# Designing a helical binder for a DUF1330 domain, one mutation at a time

The target is a bacterial protein containing a DUF1330 domain, the "DUF" marking a domain of unknown function. The binder is a 92-residue minibinder built mostly from helices. Both sequences come first, because everything below refers to their residues by number.

Target: MSAPTARCHLEPTREAGRRFIQRGLVGEVTMLNLLRFREVADYGATPELAPAHPISGAEAFERYIRHTLPLLRQTGGELLYLGSAQAWLIGPENERWDRVMLVRQSSVEAFLGFASHAGYLEGLGHRTAALEDSRLLPMTAHPFTAVEGARP

Starting binder: MERMKKLLEEALEALEDYYESLGKENTIAAQFVLGSIDLLLEMLENGELEGFDEFVEKFVEAINEAVDEDVVEEDADDIIEEIIEVFRRRRR

Co-folded model of the target and the binder:
């Protein structure tokens, strides 16, 4: 593999990890996941996880979710939203995402416990096999008066 | 200062080698563990770890022991949490 990689982002960098920790976030953190699937899952890096027959990237990601969702709940996390997407309504015309998730973690420490859990790591190969590209954006709640009382 | 920096750099190398030997250098857990040690090195360079010599020595010993016993992944959240706690105390 000698071609320069332009823009695939499947894992954090050390610098991104350092900067995230340096933010010193307190309290709940919600992780926005933007995901684009390979047409066919590529288990080249984790052949021990490969199914007997080729499966789609979306199907491999479903295996990843089934594997990790119980662990997420055990570490105090919650899947708040899971949705399908395509092109932006407002955004770059050549950019699209296939799946969007919002995952709430009770704290930075809970997120790190989840991400370092042996059970999570055992299933991580399914995520790698599934994704052509991804974004992971940590977010914290922003107070807004209309949100506090705006239920019909 | 020089001694603490050398200890942290050696621990960082040991962890890098550990993760590379497993093919896991690019996982979230690995990058956060490595990034947290980079944060400690930055704090040391900035003079923010004065008086923390014993912490650094014990921290490096724990890392080397975790590598030797092949429990880095099990200990990763504790490793990072200790660094986060040091950083939070310095943000006053």
């Amino acid at each position: 593999m000698s071609a320069p990689t332009a823009r695939c982002h499947l894992e954090p960098t050390r610098e991104a990890g350092r900067r995230f920790i340096q933010r010193g976030l307190v309290g709940e953190v919600t992780m926005l996941n933007l995901l684009r699937f390979r047409e066919v899952a590529d288990y080249g890096a984790t052949p021990e996880l490969a199914p007997a027959h080729p499966i789609s990237g979306a199907e491999a990601f479903e295996r990843y979710i089934r594997h990790t969702l119980p662990l997420l709940r055990q570490t105090g996390g919650e899947l708040l939203y899971l949705g399908s997407a395509q092109a932006w309504l407002i955004g770059p015309e050549n950019e699209r995402w296939d799946r969007v998730m919002l995952v709430r973690q009770s704290s930075v420490e809970a997120f790190l416990g989840f991400a370092s859990h042996a059970g999570y790591l055992e299933g991580l190969g399914h995520r790698t096999a599934a994704l052509e590209d991804s974004r992971l954006l940590p977010m914290t709640a922003h107070p807004f008066t209309a949100v506090e009382g705006a239920r019909p | 200062m020089e001694r603490m920096k050398k200890l942290l750099e050696e621990a960082l190398e040991a962890l890098e080698d550990y993760y590379e030997s497993l093919g896991k250098e690019n996982t979230i857990a690995a990058q956060f563990v490595l990034g947290s040690i980079d944060l400690l090195l930055e704090m040391l360079e900035n003079g923010e770890l004065e008086g923390f010599d014993e912490f650094v020595e014990k921290f490096v010993e724990a890392i080397n022991e975790a590598v030797d016993e092949d429990v880095v992944e099990e200990d990763a959240d504790d490793i990072i949490e200790e660094i986060i706690e040091v950083f939070r105390r310095r943000r006053r």

The site on the target is formed mainly by two helical stretches. One runs from Arg14 to Gln22 and offers positive charge at Arg14 and Arg18, with greasy surface at Phe20 and Ile21. The other runs from Val108 to Leu124 and mixes hydrophobic residues such as Phe111 and Leu112 with the acidic Glu109 and the small, polar Ser116. A loop at Glu11, Pro12 and Thr13 borders the first stretch.

The starting binder meets this surface with helices 1, 2 and 4. Its Glu16, Asp38 and Glu42 form salt bridges with the target's arginines, its Ile28 and Phe32 cover hydrophobic surface, and its Arg88 pairs with the target's Glu109.

Each step below tests one or two mutations on the baseline, meaning the best design so far. Structures and rankings alike are computed, and no experiment has yet checked any of these effects.

## Ser36→Asn and Glu81→Asp

With Ser36→Asn in helix 2 and Glu81→Asp in helix 4, the design ranks lower than the baseline, which stays as it was. Ser36 only grazes the target's Ile21, whereas Asn36 rests firmly against it. Glu81 lies against the target's Glu109, an uncomfortable pairing of like charges, and the shorter Asp81 mostly withdraws. Nearby, the binder's Phe32 gives up Gly17 and Phe111. One plausible reason for the drop is that Asn puts a bulkier polar group against a hydrophobic residue, but the two mutations are not separated here.

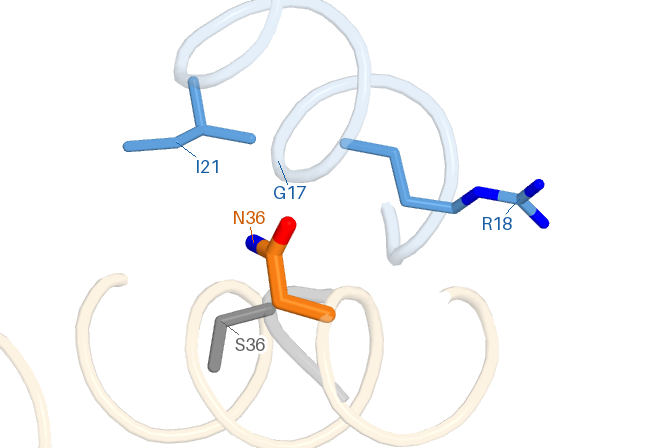
Close-up of Ser36→Asn, with the old side chain in gray, the new one in orange and the target's Gly17, Arg18 and Ile21 in blue. Throughout, dashed lines are the polar contacts of just the one model drawn; the text goes by what most predictions agree on, which may be fewer bonds.

## Leu39→Tyr and Ile84→Leu

Leu39→Tyr in helix 2, paired with Ile84→Leu in helix 4, outperforms the baseline in silico, and the pair is carried forward. Position 39 touches the target's Arg18, Ile21 and Gln22 both before and after. Tyrosine keeps a large nonpolar surface for Ile21 and adds a polar hydroxyl, which may suit the mixed company of Arg18 and Gln22. At position 84, the contact moves from the target's Ile21 to Glu109. Either mutation could be responsible for the gain.

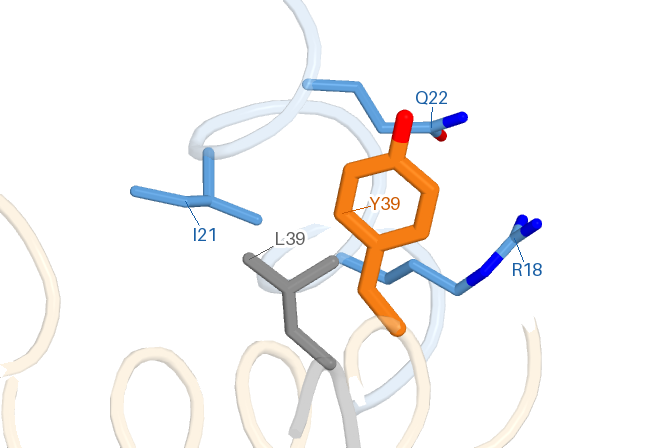
Close-up of Leu39→Tyr beside the target's Arg18, Ile21 and Gln22.

## Gln31→Leu and Tyr39→Phe

Gln31→Leu and Tyr39→Phe, both in helix 2, are together computed to be strongly unfavorable, so the baseline does not change. Gln31 sits over the target's Pro12, Thr13 and Arg14, and its side chain hydrogen-bonds to the backbone of Arg14. Leu31 still covers all three residues but cannot make that bond. Phe39 keeps only Gln22 of the three residues that Tyr39 touched. Both mutations remove polar groups from a partly polar surface, a likely handicap, though their shares of the loss cannot be told apart.

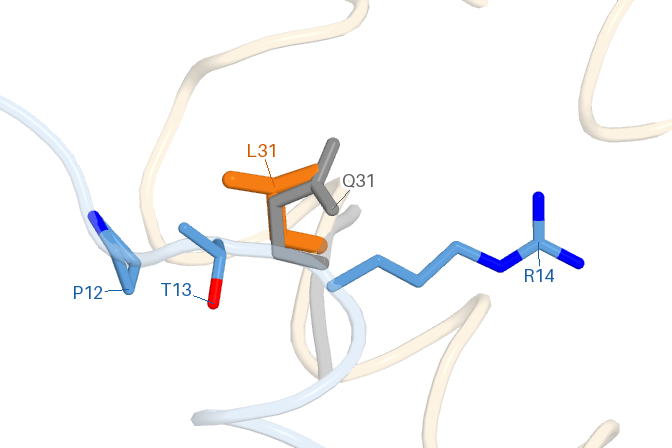
Close-up of Gln31→Leu over the target's Pro12, Thr13 and Arg14.

## Asn26→Gly

Asn26→Gly, in the loop leading into helix 2, ranks higher than the baseline and replaces it. The contacts alone would not suggest this. Asn26 rests against the target's Glu11, while Gly26 has no side chain and only skims Glu11 and Pro12. The binder's Glu16 also loses its close packing against Arg14. Glycine is the most flexible residue, so the gain may come from an easier loop shape rather than from a better grip on the target.

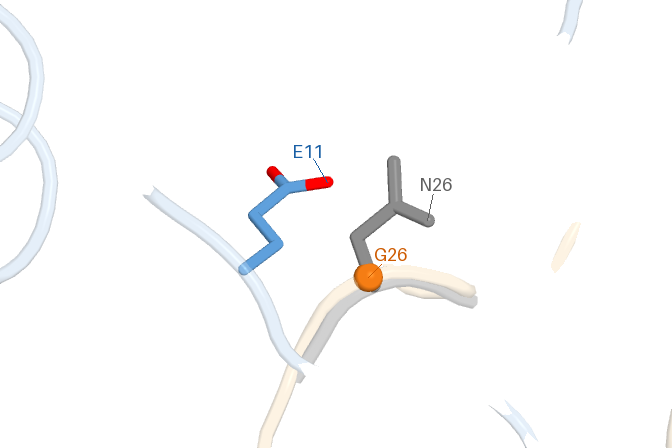
Close-up of Asn26→Gly near the target's Glu11.

## Gln31→His

Gln31→His underperforms in silico by a wide margin, and the baseline is kept. Here position 31 changes alone. His31 actually touches more of the target than Gln31 does, reaching Glu11, Pro12, Thr13 and Arg14. Its side chain, however, hydrogen-bonds to the backbone of Pro12 instead of Arg14, and the binder's Asp38 no longer packs against Arg14. The bond to the Arg14 backbone is missing with both His and Leu at this position, which hints that it matters more than the amount of surface covered.

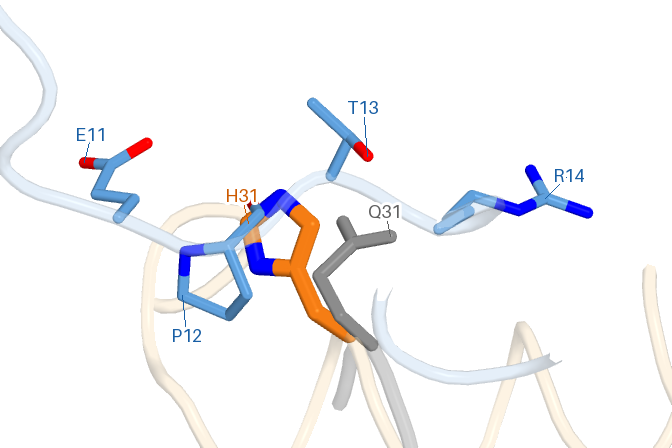
Close-up of Gln31→His with the target's Glu11, Pro12, Thr13 and Arg14.

## Tyr39→Ile

With Tyr39→Ile, predicted binding is reduced, and Tyr39 remains in the baseline. Ile39 still meets the target's Arg18, Ile21 and Gln22, so the list of partners is not the issue. What goes is the aromatic ring and its hydroxyl, leaving a smaller, purely nonpolar side chain next to a charged and a polar residue. That is a reasonable explanation for the drop. The neighborhood also shifts: the binder's Leu84 leaves Glu109 and Phe87 leaves Ile21, while Phe32 picks up Gly17 and Phe111.

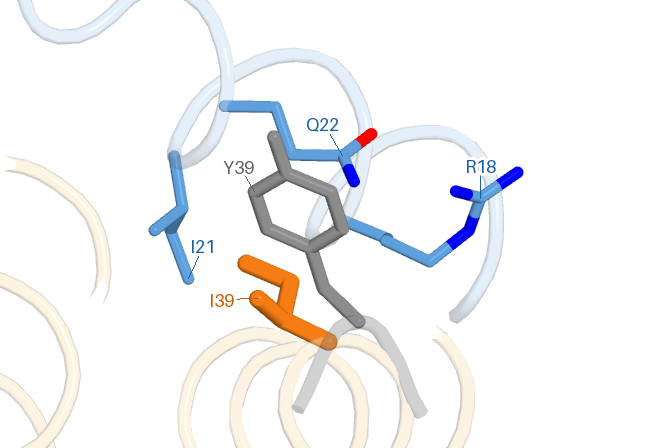
Close-up of Tyr39→Ile against the target's Arg18, Ile21 and Gln22.

## Lys24→Tyr and Glu73→Met

Lys24→Tyr and Glu73→Met, both in loops, give a design that ranks higher, and it becomes the new baseline. Lys24 and Tyr24 both graze the target's Leu121. Glu73 has no lasting contact with the target, and Met73 lightly touches that same leucine. The contacts are too faint to explain the gain. Replacing two charged side chains with more hydrophobic ones near a leucine may help, but the pair was tested only together.

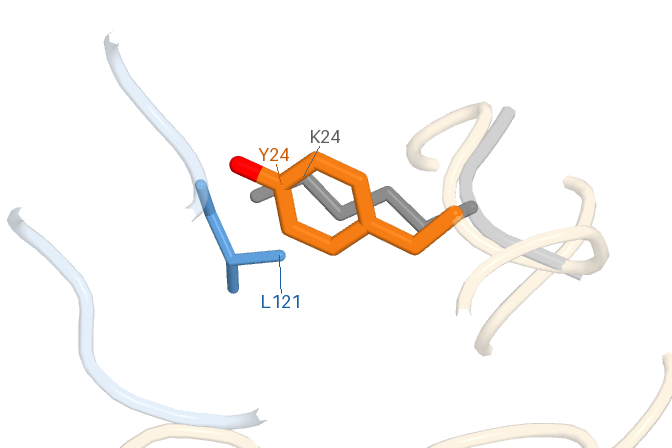
Close-up of Lys24→Tyr near the target's Leu121.

## Ile80→Val

Ile80→Val, in helix 4, is computed to be unfavorable, and the baseline keeps its isoleucine. Ile80 packs against the target's Leu112, and Val80 does too, with one carbon less to fill the space. The binder's Asp77, one turn earlier in the helix, loses its hydrogen bond to the target's Ser116. In exchange, Glu16 packs against Arg14 and Met73 reaches Ser116. The smaller side chain probably fills the hydrophobic contact less well.

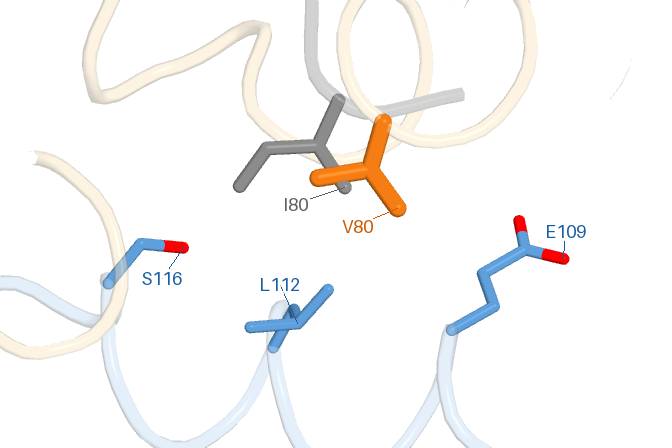
Close-up of Ile80→Val with the target's Glu109, Leu112 and Ser116.

## Ile80→Val and Arg91→Gln

Adding Arg91→Gln to Ile80→Val produces a design that ranks far lower than the baseline, which again stands. Val80 holds on to the target's Leu112 as before. Arg91, near the end of helix 4, packs against the target's Gly24, while Gln91 merely brushes Arg23 and Gly24. The Asp77 bond to Ser116 is lost here as well. Since Ile80→Val alone cost less, the mutation at position 91 probably accounts for much of the extra penalty.

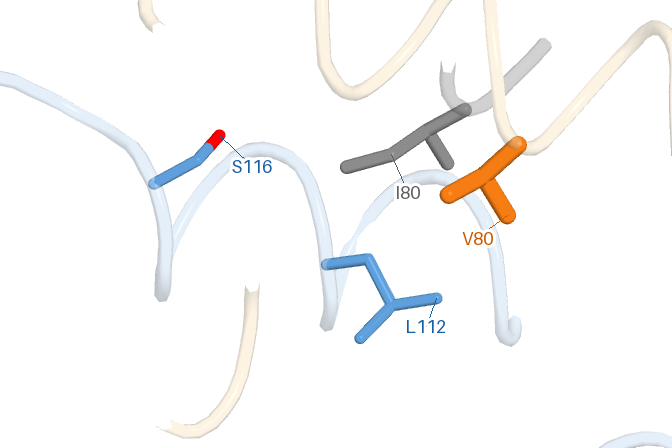
Close-up of Ile80→Val, from the design that also carries Arg91→Gln, with the target's Leu112 and Ser116.

## Leu34→Met

Leu34→Met in helix 2 ranks lower, and the baseline is unchanged. Both side chains pack against the target's Arg14, and the only other difference is a new contact between the binder's Leu84 and Val108. Nothing in the contacts accounts for the loss. Methionine is longer and more flexible than leucine, so it may pay more to be held in place.

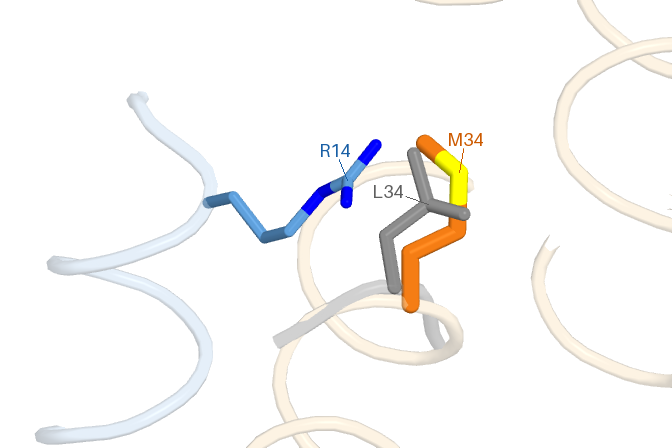
Close-up of Leu34→Met against the target's Arg14.

## Ser36→Ala

Ser36→Ala underperforms the baseline in silico, so Ser36 is retained. Serine and alanine each just touch the target's Ile21, and no other contact changes. The one chemical difference is the lost hydroxyl, so the model seems to favor a small polar group here, for reasons the contacts do not reveal.

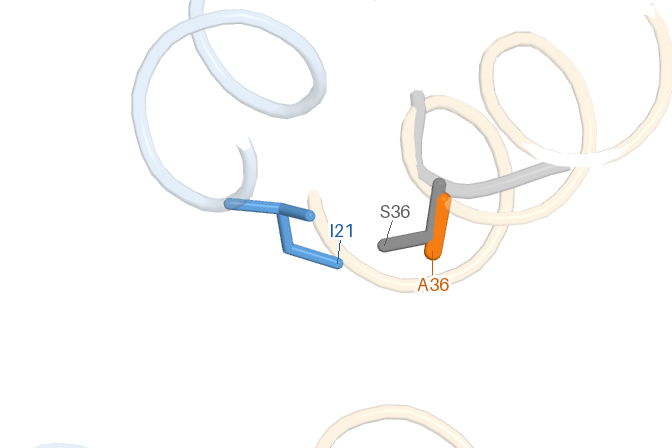
Close-up of Ser36→Ala near the target's Ile21.

## Ser36→Ala and Ile83→Ala

When Ser36→Ala is joined by Ile83→Ala in helix 4, predicted binding is greatly reduced, and neither mutation is kept. Ile83 lightly touches the target's Ile21, and Ala83 is too short to maintain that. The binder's Tyr39 also leaves Ile21, and Asp77 loses its bond to Ser116. Ser36→Ala alone cost less, so trimming Ile83 probably deepens the loss by removing hydrophobic bulk.

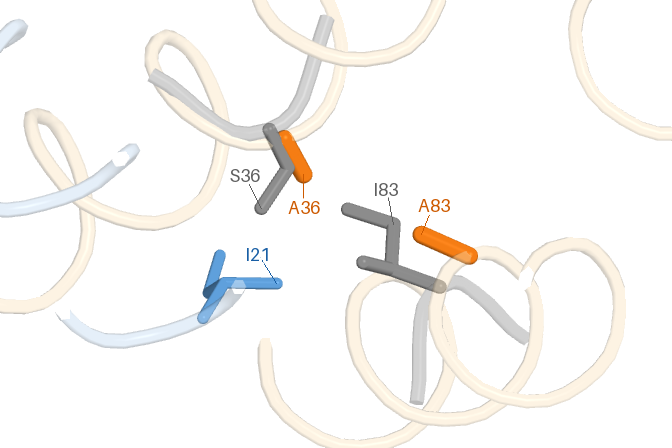
Close-up of Ser36→Ala and Ile83→Ala around the target's Ile21.

## Ala29→Leu and Asp77→Ile

Ala29→Leu in helix 2 and Asp77→Ile in helix 4 together rank far below the baseline, which is retained. Ala29 sits against the target's Ser116, and the larger Leu29 stays there. Asp77 hydrogen-bonds to the same serine, whereas Ile77 cannot and has no lasting contact. The whole binder also shifts on the target: Gln31 now bonds to the backbone of Pro12 rather than Arg14, and Tyr39 leaves Ile21. Extra bulk at 29 and lost polarity at 77 are both plausible causes, and this step cannot choose between them.

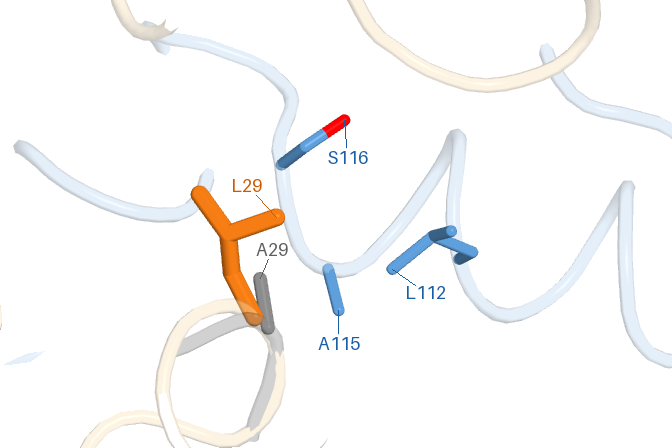
Close-up of Ala29→Leu with the target's Leu112, Ala115 and Ser116.

## Gly35→Ala and Ile83→Val

Gly35→Ala in helix 2, combined with Ile83→Val in helix 4, is computed to be highly unfavorable, and the baseline holds. Gly35 passes close to the target's Arg14, Gly17 and Arg18, and Ala35 presses against all three. Val83 loses the light touch on Ile21. Asp77 again loses Ser116, and Phe87 leaves Ile21. Even one added methyl group may crowd such a close approach, although the change at 83 could contribute too.

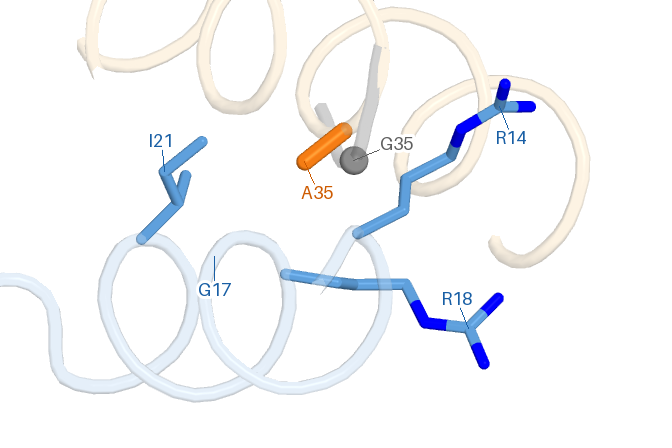
Close-up of Gly35→Ala facing the target's Arg14, Gly17, Arg18 and Ile21.

## Arg91→Gln

On its own, Arg91→Gln ranks far lower than the baseline, so Arg91 stays. Arg91 packs against the target's Gly24, and the shorter, uncharged Gln91 makes no lasting contact. Farther away, Tyr39 leaves Ile21 and Asp77 loses its bond to Ser116. Losing the reach of arginine is the simplest explanation, and it agrees with the result when this mutation accompanied Ile80→Val.

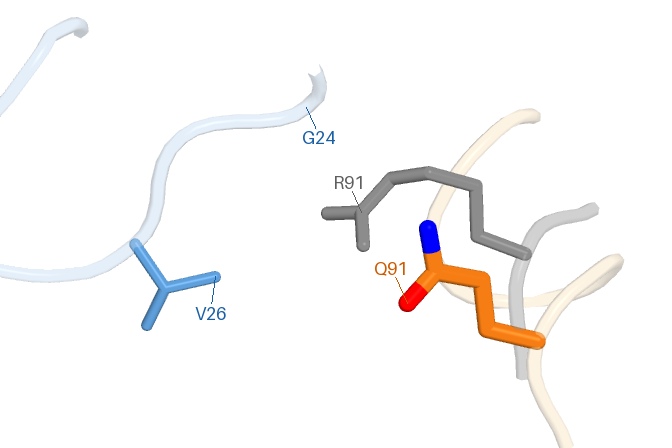
Close-up of Arg91→Gln near the target's Gly24 and Val26.

## The best design

The best design overall is the baseline set by Lys24→Tyr and Glu73→Met, which also carries Leu39→Tyr, Ile84→Leu and Asn26→Gly. It ranks far higher than the starting binder, and its predicted interface is confident.

Final binder: MERMKKLLEEALEALEDYYESLGYEGTIAAQFVLGSIDYLLEMLENGELEGFDEFVEKFVEAINEAVDEDVVMEDADDIIEEILEVFRRRRR

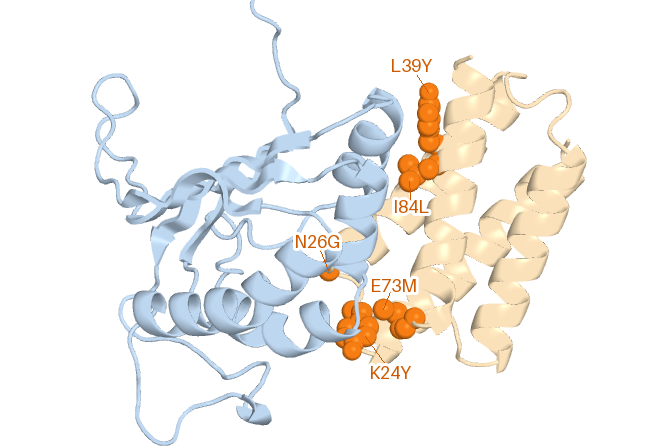
The whole final complex, with the target in pale blue, the binder in pale orange and the side chains that differ from the start as orange spheres.

## What this target wants from a binder

The predictions favor a helix 2 that matches the target's mixed surface. Position 31 wants glutamine, which bonds to the Arg14 backbone; histidine did much worse alone, and leucine did so alongside another mutation. Position 39 favors tyrosine, large and aromatic with a polar tip, over isoleucine, and probably over leucine and phenylalanine, which were compared only in pairs. Leucine at 34 and serine at 36 are also preferred to the alternatives tried. Acidic residues at 16, 38 and 42 pair sensibly with Arg14 and Arg18, though none was mutated.

On helix 4, the predictions favor isoleucine at 80 against Leu112 and the long, charged arginine at 91 near Gly24. Isoleucine at 83 also looks worth keeping, though it was changed only in pairs. Asp77's bond to Ser116 disappears in several of the weaker designs, so it seems worth protecting, but that pattern is not proof of cause.

In the loops, glycine at 26 is favored, and tyrosine at 24 with methionine at 73 helps as a pair. The main things to avoid are shortening side chains that reach the target, swapping polar groups for purely greasy ones beside Arg14 and Arg18, and, more tentatively, adding bulk at the tight positions 29 and 35. More contact is not automatically better: His31 touched more of the target and still ranked far lower.